# Single edits to a nanobody against an Actinomycetota acetyltransferase

The target is an acetyltransferase from Actinomycetota, and the sequence shown may be one domain of it.

Target sequence: MSEIEIQVRRFDAAESQALIRAALADLGQRYGGSGDETPVDAAEFEPPAGTFLVAYLDGRPVGCGGWRSHGDDGETAELKRMYTAPAARGRGVARSVLAAVERSAREQGRKRIILECGDRQPEALALYTAAGYEPIPNFGFYRNEPGCLSFARPL

Starting nanobody, numbered sequentially along the chain: QVQLVESGGGLVQAGGSLRLSCAASERLSNFPILGWFRQAPGKEREFVAAISWRFGNTDYADSVKGRFTISRDNNKNTISLQMNSLKPEDTAVYYCAADKNGYYYLTEEGYDHWGQGTQVTVSS

Predicted complex (target, then binder):
Amino acid sequence: MSEIEIQVRRFDAAESQALIRAALADLGQRYGGSGDETPVDAAEFEPPAGTFLVAYLDGRPVGCGGWRSHGDDGETAELKRMYTAPAARGRGVARSVLAAVERSAREQGRKRIILECGDRQPEALALYTAAGYEPIPNFGFYRNEPGCLSFARPL
Amino acid sequence: QVQLVESGGGLVQAGGSLRLSCAASERLSNFPILGWFRQAPGKEREFVAAISWRFGNTDYADSVKGRFTISRDNNKNTISLQMNSLKPEDTAVYYCAADKNGYYYLTEEGYDHWGQGTQVTVSS
Repeated sequence: MSEIEIQVRRFDAAESQALIRAALADLGQRYGGSGDETPVDAAEFEPPAGTFLVAYLDGRPVGCGGWRSHGDDGETAELKRMYTAPAARGRGVARSVLAAVERSAREQGRKRIILECGDRQPEALALYTAAGYEPIPNFGFYRNEPGCLSFARPL
Repeated sequence: QVQLVESGGGLVQAGGSLRLSCAASERLSNFPILGWFRQAPGKEREFVAAISWRFGNTDYADSVKGRFTISRDNNKNTISLQMNSLKPEDTAVYYCAADKNGYYYLTEEGYDHWGQGTQVTVSS
């Protein structure tokens, strides 16, 4: 059985950007357009105020996810760029990445993690619900869009 | 079935303030999102503000941002709406609402439980 290996990577590394482009393309197919127009800066995903993680199966990059700081209180992490390549789905990759993102944020002193997702991402909704996330009022770039959902979990 | 009861409505001159309160027959911590809506005569009921009970995150309609503040009080088991700089267009019946699922908090269809409403009238 192949084991999932998760490593910290730079957000702007070529390998990371390939997964991020795939993630945005997948969102674009579901919603039309570019996928996610929320402003991000690669520096936001660097320790200690953030991180970016890549998951590997048999040495191949198959998934990713990261967190960045939300607001200036030092307590809130925002999950972004969760993705699992289609060929690697159903193998626990997303769950493993989510757990690793949560551990990273907790180790950096964050007390909660928040996220946005859309109601056209049923697999994402199932993942976050099973992981104990609960709905909150919208906060992000898409907060006024119909179908934007926001969730939080304590860390 | 939770019962929600609003209070604090009344008549106020433009530029004035009112504080609305909503009490509940069971713990509001049972509901992920609580909200305030309002309905002016001849109009649809519209979103005003929402709060996450557990996390304190808030959202506001653009028309009230900076003037209205939603808050929660665990000891009193209430939510409140502080309304400052009131305008005649804020005249409406204000409703407290609770959402067990929390997904679509911007519309009335997203809420399962509603109060009877309290009248707010802002005179010129």

Every structure and every outcome described here is computed, not measured, so all statements about binding are predictions.

## 1. D99N

The first design makes the edit D99N, in CDR3 of the starting nanobody. Its predicted affinity is higher, and it becomes the running best. D99 has no steady contact with the target, and neither does N99. The edit removes a negative charge while keeping a polar side chain of similar size. The one change recorded at the interface is nearby, where the binder's Y103 now also packs against target L149. That may contribute, but the contacts do not properly explain the gain.

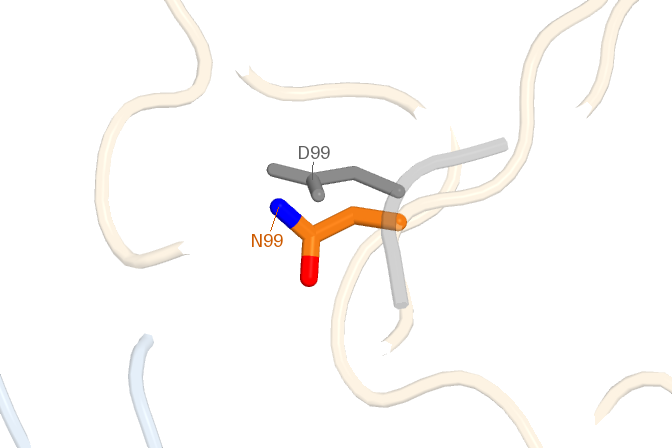
Close-up of D99N, with the old side chain in gray and the new one in orange; no target residue, which would be blue, is close enough to be drawn. Dashes in these pictures mark polar contacts in a single prediction; the text follows the consensus of the predictions, so the two can differ.

## 2. N57F

The next edit, N57F, lies in CDR2 and is made on the D99N design. Predicted binding is improved, and the edit is kept. N57 rests against target I136 alone. F57 still covers I136 and reaches R112 and I114 on the target's strands as well. A plausible reason is hydrophobicity: a large aromatic ring suits a patch containing two isoleucines better than a polar amide does.

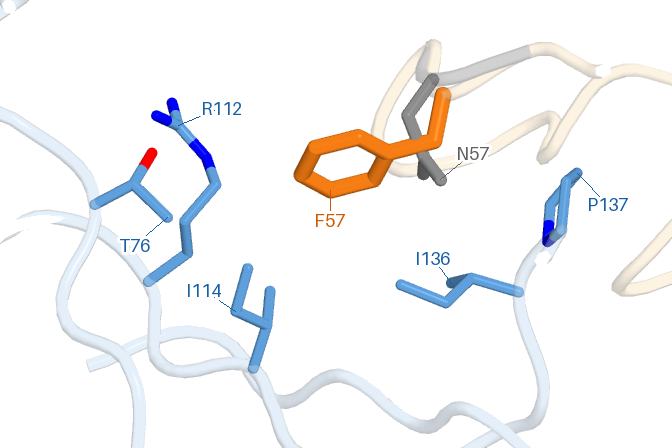
Close-up of N57F with target residues T76, R112, I114, I136 and P137.

## 3. G102P

In CDR3, G102P is tried on the running best, which now carries N99 and F57. The design is inferior by the score and is dropped. G102 only grazes target P135, whereas P102 packs firmly against it. In the same model the neighboring Y103 loses its contact with target F151. The added contact therefore does not bring a better prediction. Proline is much more rigid than glycine, and this may restrict how the loop settles.

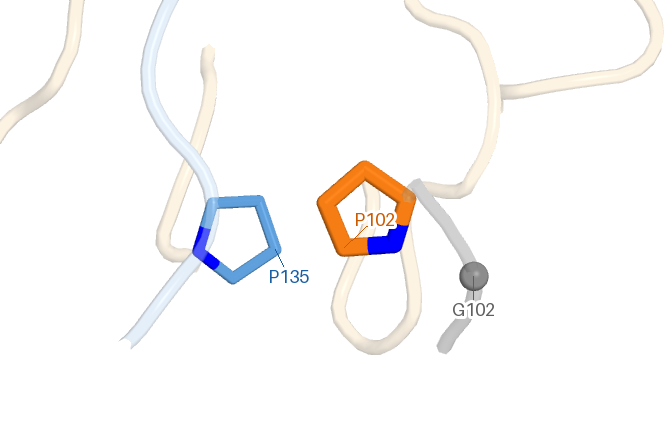
Close-up of G102P with target residue P135.

## 4. F57A

F57A returns to position 57 in CDR2 and trims the side chain to a methyl group. This design is predicted to bind worse, so F57 stays. The phenylalanine packs on target R112, I114 and I136; the alanine makes only slight contact with I136 and P137. The likely cause is size, since alanine is hydrophobic but too small to cover the same surface.

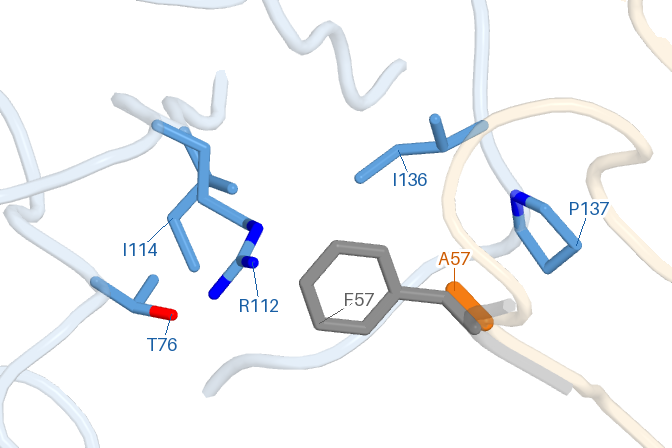
Close-up of F57A with target residues T76, R112, I114, I136 and P137.

## 5. F57I

F57I puts a branched aliphatic side chain at the same CDR2 position. Predicted affinity is essentially unchanged, and the running best stays as it is. The contacts do shift: I57 packs on target P137 and gives up the phenylalanine's contacts with R112, I114 and I136. From the contact list alone a loss might be expected. Isoleucine is still a sizeable hydrophobic residue, which may be why the change is tolerated, but the contacts do not settle the matter.

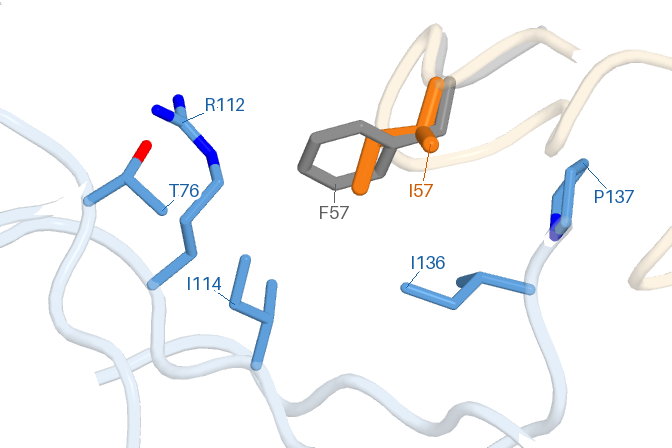
Close-up of F57I with target residues T76, R112, I114, I136 and P137.

## 6. F55L

Also in CDR2, F55L replaces an aromatic ring with a smaller aliphatic side chain. The result is a predicted loss, and F55 is retained. F55 touches a broad set of target residues: R112, E134, I136, A152, R153 and P154. L55 keeps only A152 and P154. Elsewhere, F57 gains A152, while I33 loses P135 and Y104 loses L149. The simplest inference is that leucine, though hydrophobic, is too small to span the surface that phenylalanine covers.

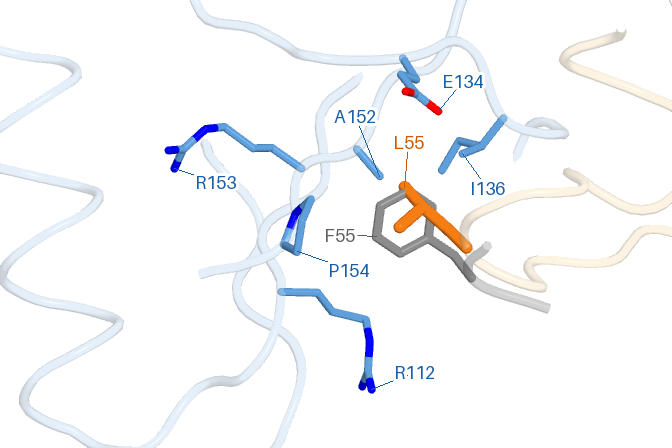
Close-up of F55L with target residues R112, E134, I136, A152, R153 and P154.

## 7. D59R

D59R reverses the charge at a position near the end of CDR2. Predicted binding is greatly reduced, and the edit is rejected. D59 forms a salt bridge with target R143. R59 instead hydrogen-bonds to the backbone of R143 and to N144, but its positive charge now sits close to that of R143. Charge offers a clear reading: an attraction is exchanged for a repulsion, and the new hydrogen bonds do not appear to make up for it.

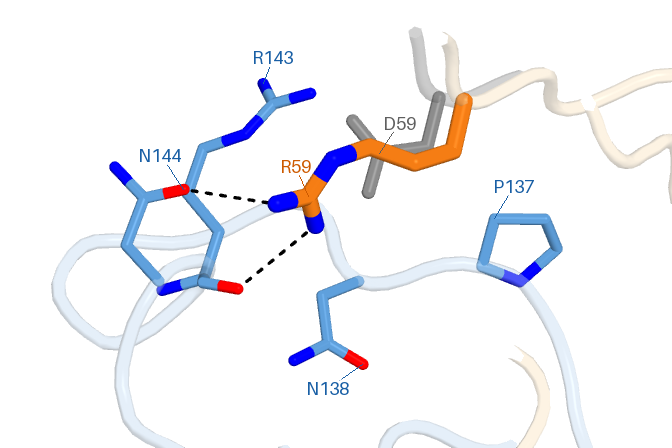
Close-up of D59R with target residues P137, N138, R143 and N144.

## 8. Y103W

At position 103 in CDR3, the edit Y103W exchanges one aromatic side chain for a larger one. The score barely moves, and Y103 remains in the running best. Tyrosine packs on target L149 and F151. Tryptophan keeps both and adds L125, from a helix of the target. The extra hydrophobic contact brings no predicted benefit, so more surface at this position does not seem to be what limits the design.

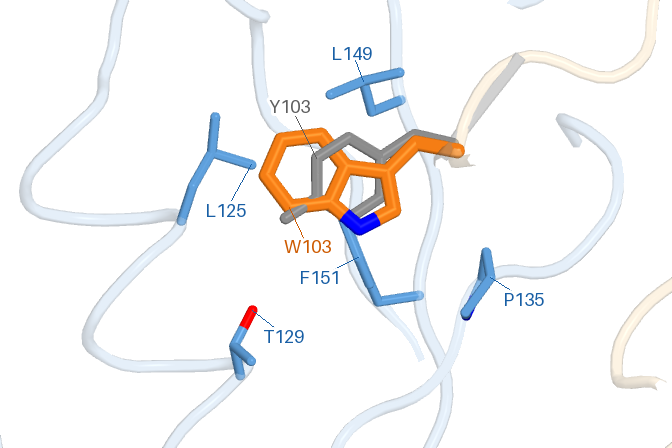
Close-up of Y103W with target residues L125, T129, P135, L149 and F151.

## 9. S52P

S52P places a proline in CDR2, where S52 packs on target I136. The design is far inferior by the score, and S52 is kept. The prediction does not settle on a dependable placement for the edited binder, so its contacts cannot be compared with the old ones. Proline's rigidity may disturb the shape of the loop, though with no reliable model this remains a tentative explanation.

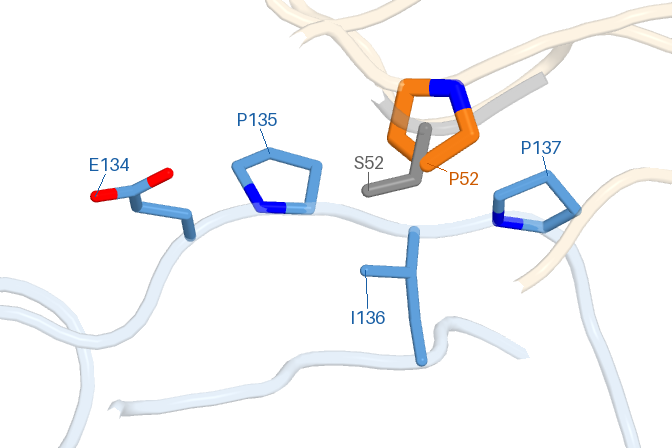
Close-up of S52P with target residues E134, P135, I136 and P137.

## 10. Y103R

Y103R brings a long, positively charged side chain to position 103 in CDR3. Predicted affinity is higher, and the edit joins D99N and N57F in the running best. Y103 packs on target L149 and F151, while R103 keeps only L149. The recorded contacts thus shrink as the prediction improves, and no new salt bridge or hydrogen bond accounts for it. The cause of the gain is left open.

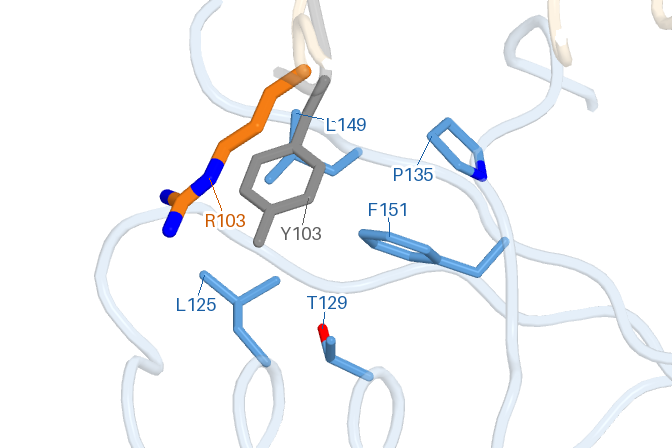
Close-up of Y103R with target residues L125, T129, P135, L149 and F151.

## 11. I51V

I51V shortens an aliphatic side chain in CDR2, on the running best that now includes R103. Predicted binding is unchanged, and I51 stays. Both the isoleucine and the valine lie at the margin of the interface, with no more than slight contact with target P137. The two are alike in hydrophobicity and close in size, so a neutral result is unsurprising.

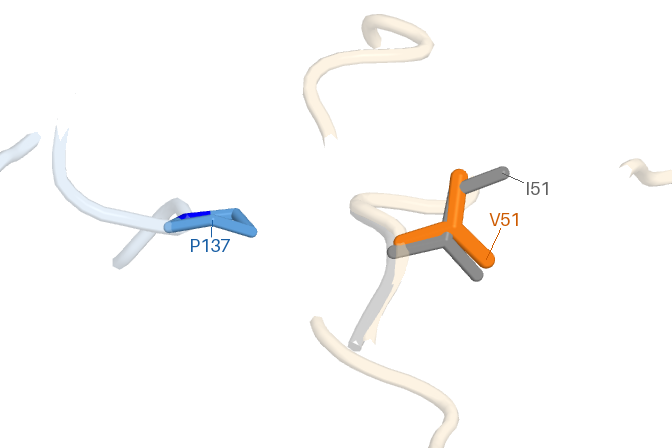
Close-up of I51V with target residue P137.

## 12. Y105T

The edit Y105T, in CDR3, replaces a large aromatic side chain with a small polar one. The design is predicted to bind worse and is not adopted. Y105 packs on target P137, and its side chain hydrogen-bonds to the backbone of N138. T105 has no steady contact with the target. The adjacent Y104 also loses its hydrogen bond to D119 and its packing on L149. Threonine is polar, but it is probably too short to replace what tyrosine provides.

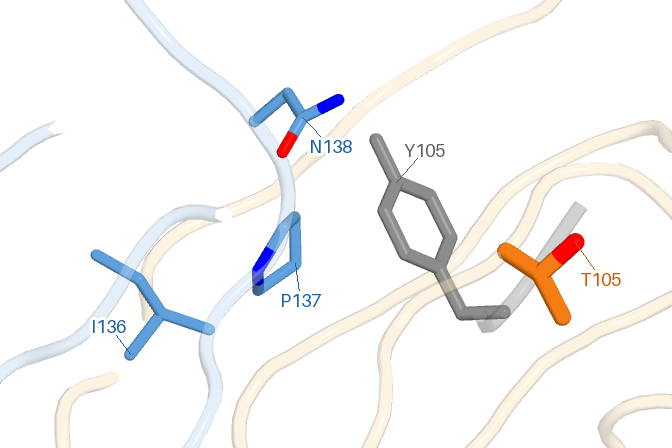
Close-up of Y105T with target residues I136, P137 and N138.

## 13. Y105Q

Y105Q tests a longer polar side chain at the same position. Predicted affinity is about the same, and Y105 is kept. Q105 still packs on target P137 and still hydrogen-bonds to the backbone of N138, and it adds hydrogen bonds to the backbone of I136 and to N138 itself. Y104 again loses D119 and L149, this time packing on P146, while R54 packs on E134 and L106 on N144. Glutamine's length and polarity may explain why it stands in for tyrosine where threonine does not.

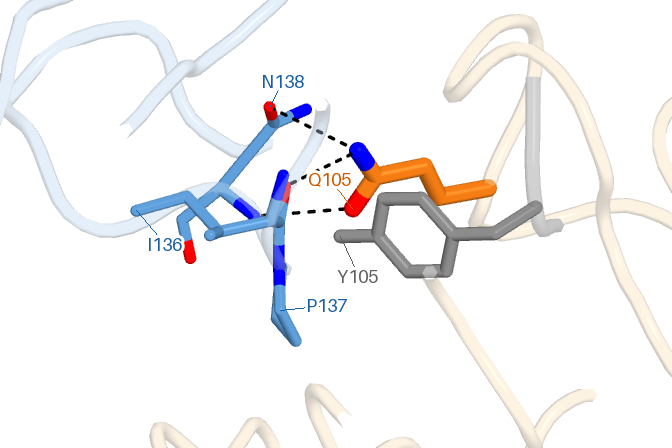
Close-up of Y105Q with target residues I136, P137 and N138.

## 14. I51M

I51M puts a longer, more flexible hydrophobic side chain at position 51 in CDR2. The score gives no meaningful difference, and the running best is unaltered. M51, like I51, only skims target P137. In CDR1, P32 gains a contact with target E134, with no visible effect on the prediction. A position this marginal probably has little influence as long as it stays hydrophobic.

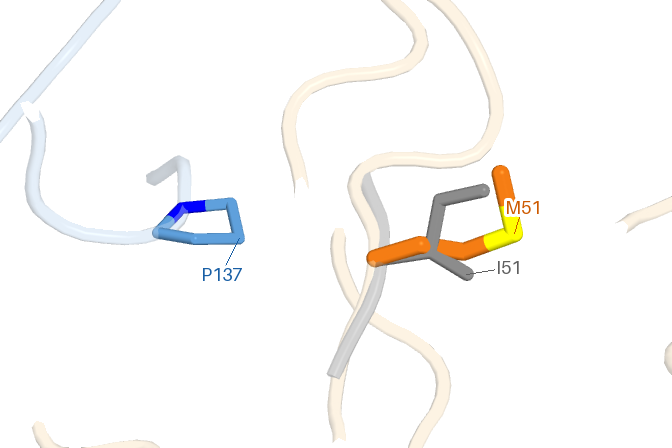
Close-up of I51M with target residue P137.

## 15. P32R

P32R, in CDR1, exchanges a compact, rigid residue for a long, charged one. There is a large predicted loss, and P32 remains. P32 packs on target P135; R32 turns to E134 instead, without a recorded salt bridge despite the opposite charges. I33 also loses P135, and Y104 loses both D119 and L149. A bulky charged side chain seems a poor substitute for proline beside a nonpolar residue such as P135.

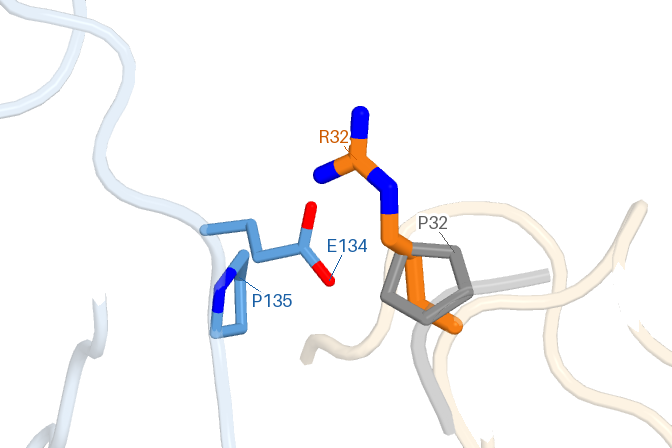
Close-up of P32R with target residues E134 and P135.

## 16. F57A

F57A is repeated here, now with R103 in the background. It is far inferior by the score, and F57 is retained once more. A57 keeps its packing on target I136 but loses R112 and I114. R54, also in CDR2, loses its salt bridge with target E134. As before, the small size of alanine is the likeliest reason, and the lost salt bridge may deepen the drop.

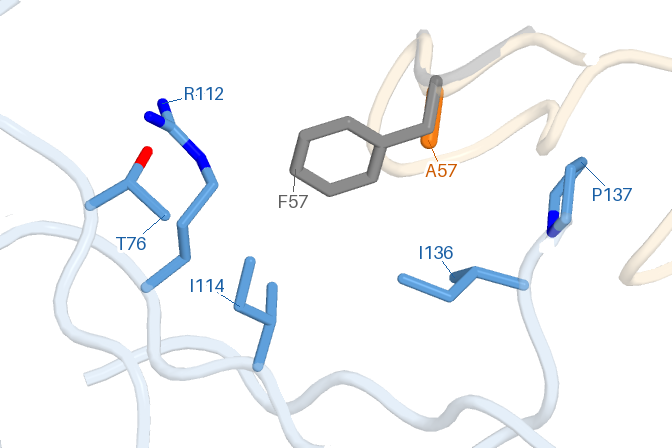
Close-up of F57A, made with R103 present, with target residues T76, R112, I114, I136 and P137.

## 17. F57W

F57W enlarges the aromatic side chain at position 57. Predicted affinity is much lower, and the edit is discarded. W57 keeps target I114 but loses R112 and I136, packing on H70 and F139 instead. Contact is not lacking, so hydrophobic surface alone does not decide the outcome. Tryptophan may simply be too large to sit where phenylalanine does.

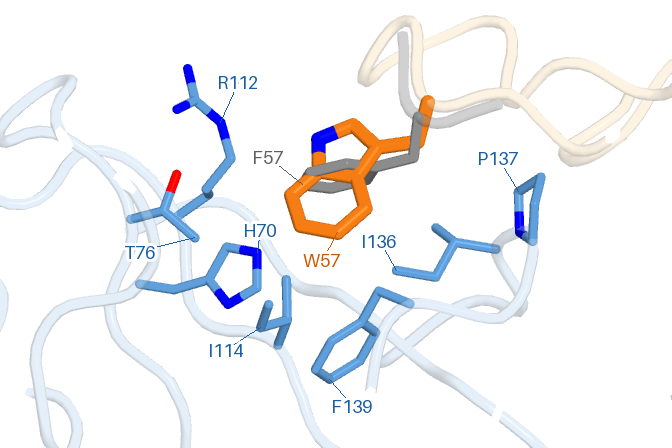
Close-up of F57W with target residues H70, T76, R112, I114, I136, P137 and F139.

## 18. Y105M

Y105M gives position 105 in CDR3 a long but nonpolar side chain. Predicted binding is reduced, and Y105 stays. M105 makes no steady contact with the target, so both the packing on P137 and the hydrogen bond to the backbone of N138 disappear. Y104 loses D119 and L149 too, as it does with glutamine at 105, where the score holds. The missing polar group at 105 is therefore the likelier reason for the loss.

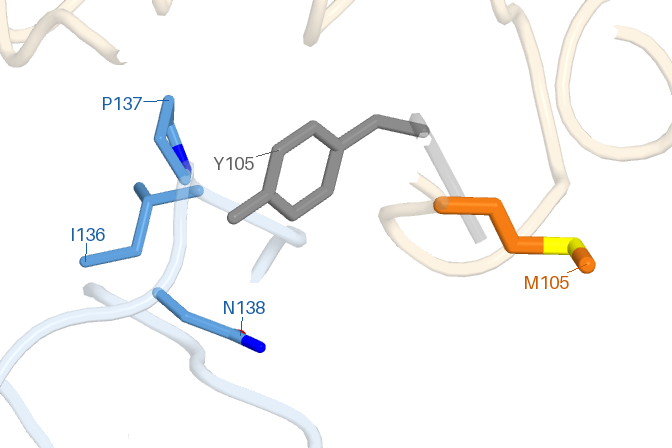
Close-up of Y105M with target residues I136, P137 and N138.

## The best design

The overall best is the design reached with Y103R, which carries D99N, N57F and Y103R together. It is predicted to bind far better than the starting nanobody, and its modelled interface is confident.

Final sequence: QVQLVESGGGLVQAGGSLRLSCAASERLSNFPILGWFRQAPGKEREFVAAISWRFGFTDYADSVKGRFTISRDNNKNTISLQMNSLKPEDTAVYYCAANKNGRYYLTEEGYDHWGQGTQVTVSS

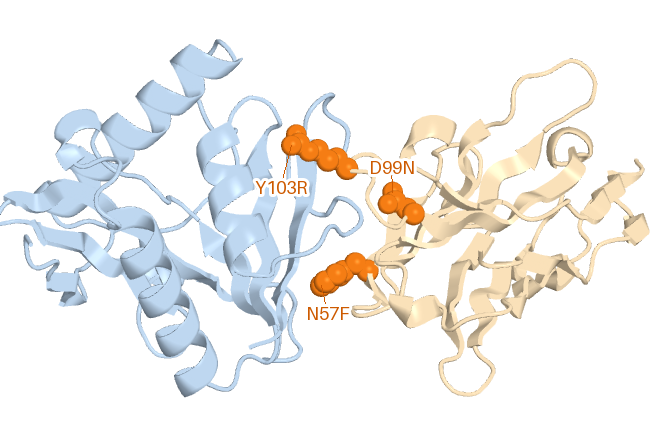
The whole final complex, with the target in pale blue, the binder in pale orange and the side chains that differ from the start as orange spheres.

## What this target wants from a binder

The predictions favor a CDR2 that presents two phenylalanines to the target. F55 covers R112, E134, I136, A152, R153 and P154, and leucine is too little there. F57 covers R112, I114 and I136. At that position isoleucine scores about the same, alanine is worse in both backgrounds, and tryptophan is much worse. A mid-sized hydrophobic side chain is favored, neither tiny nor oversized.

Charge matters at the edge of this patch. D59 pairs with target R143, and an arginine in its place is strongly disfavored. R54 pairs with target E134; it is never edited, so keeping it is sensible but untested.

In CDR3, position 105 wants a side chain that can both reach P137 and hydrogen-bond to the backbone of N138. Tyrosine and glutamine do so, while threonine and methionine do not. Position 103 accepts tyrosine or tryptophan equally and favors arginine, for reasons the contacts leave unclear. The same uncertainty applies to the preference for asparagine over aspartate at 99. Y104 contacts D119 and L149 in the final model, but Y105Q loses both without a lower score, so their importance is uncertain.

Backbone shape deserves care. Proline is disfavored at 52, severely, and at 102, whereas at 32 the existing proline is strongly preferred to arginine. Position 51 tolerates isoleucine, valine or methionine and offers little to gain. Across the site, the predictions favor matching size, charge and hydrogen bonding to the local surface over simply adding contacts.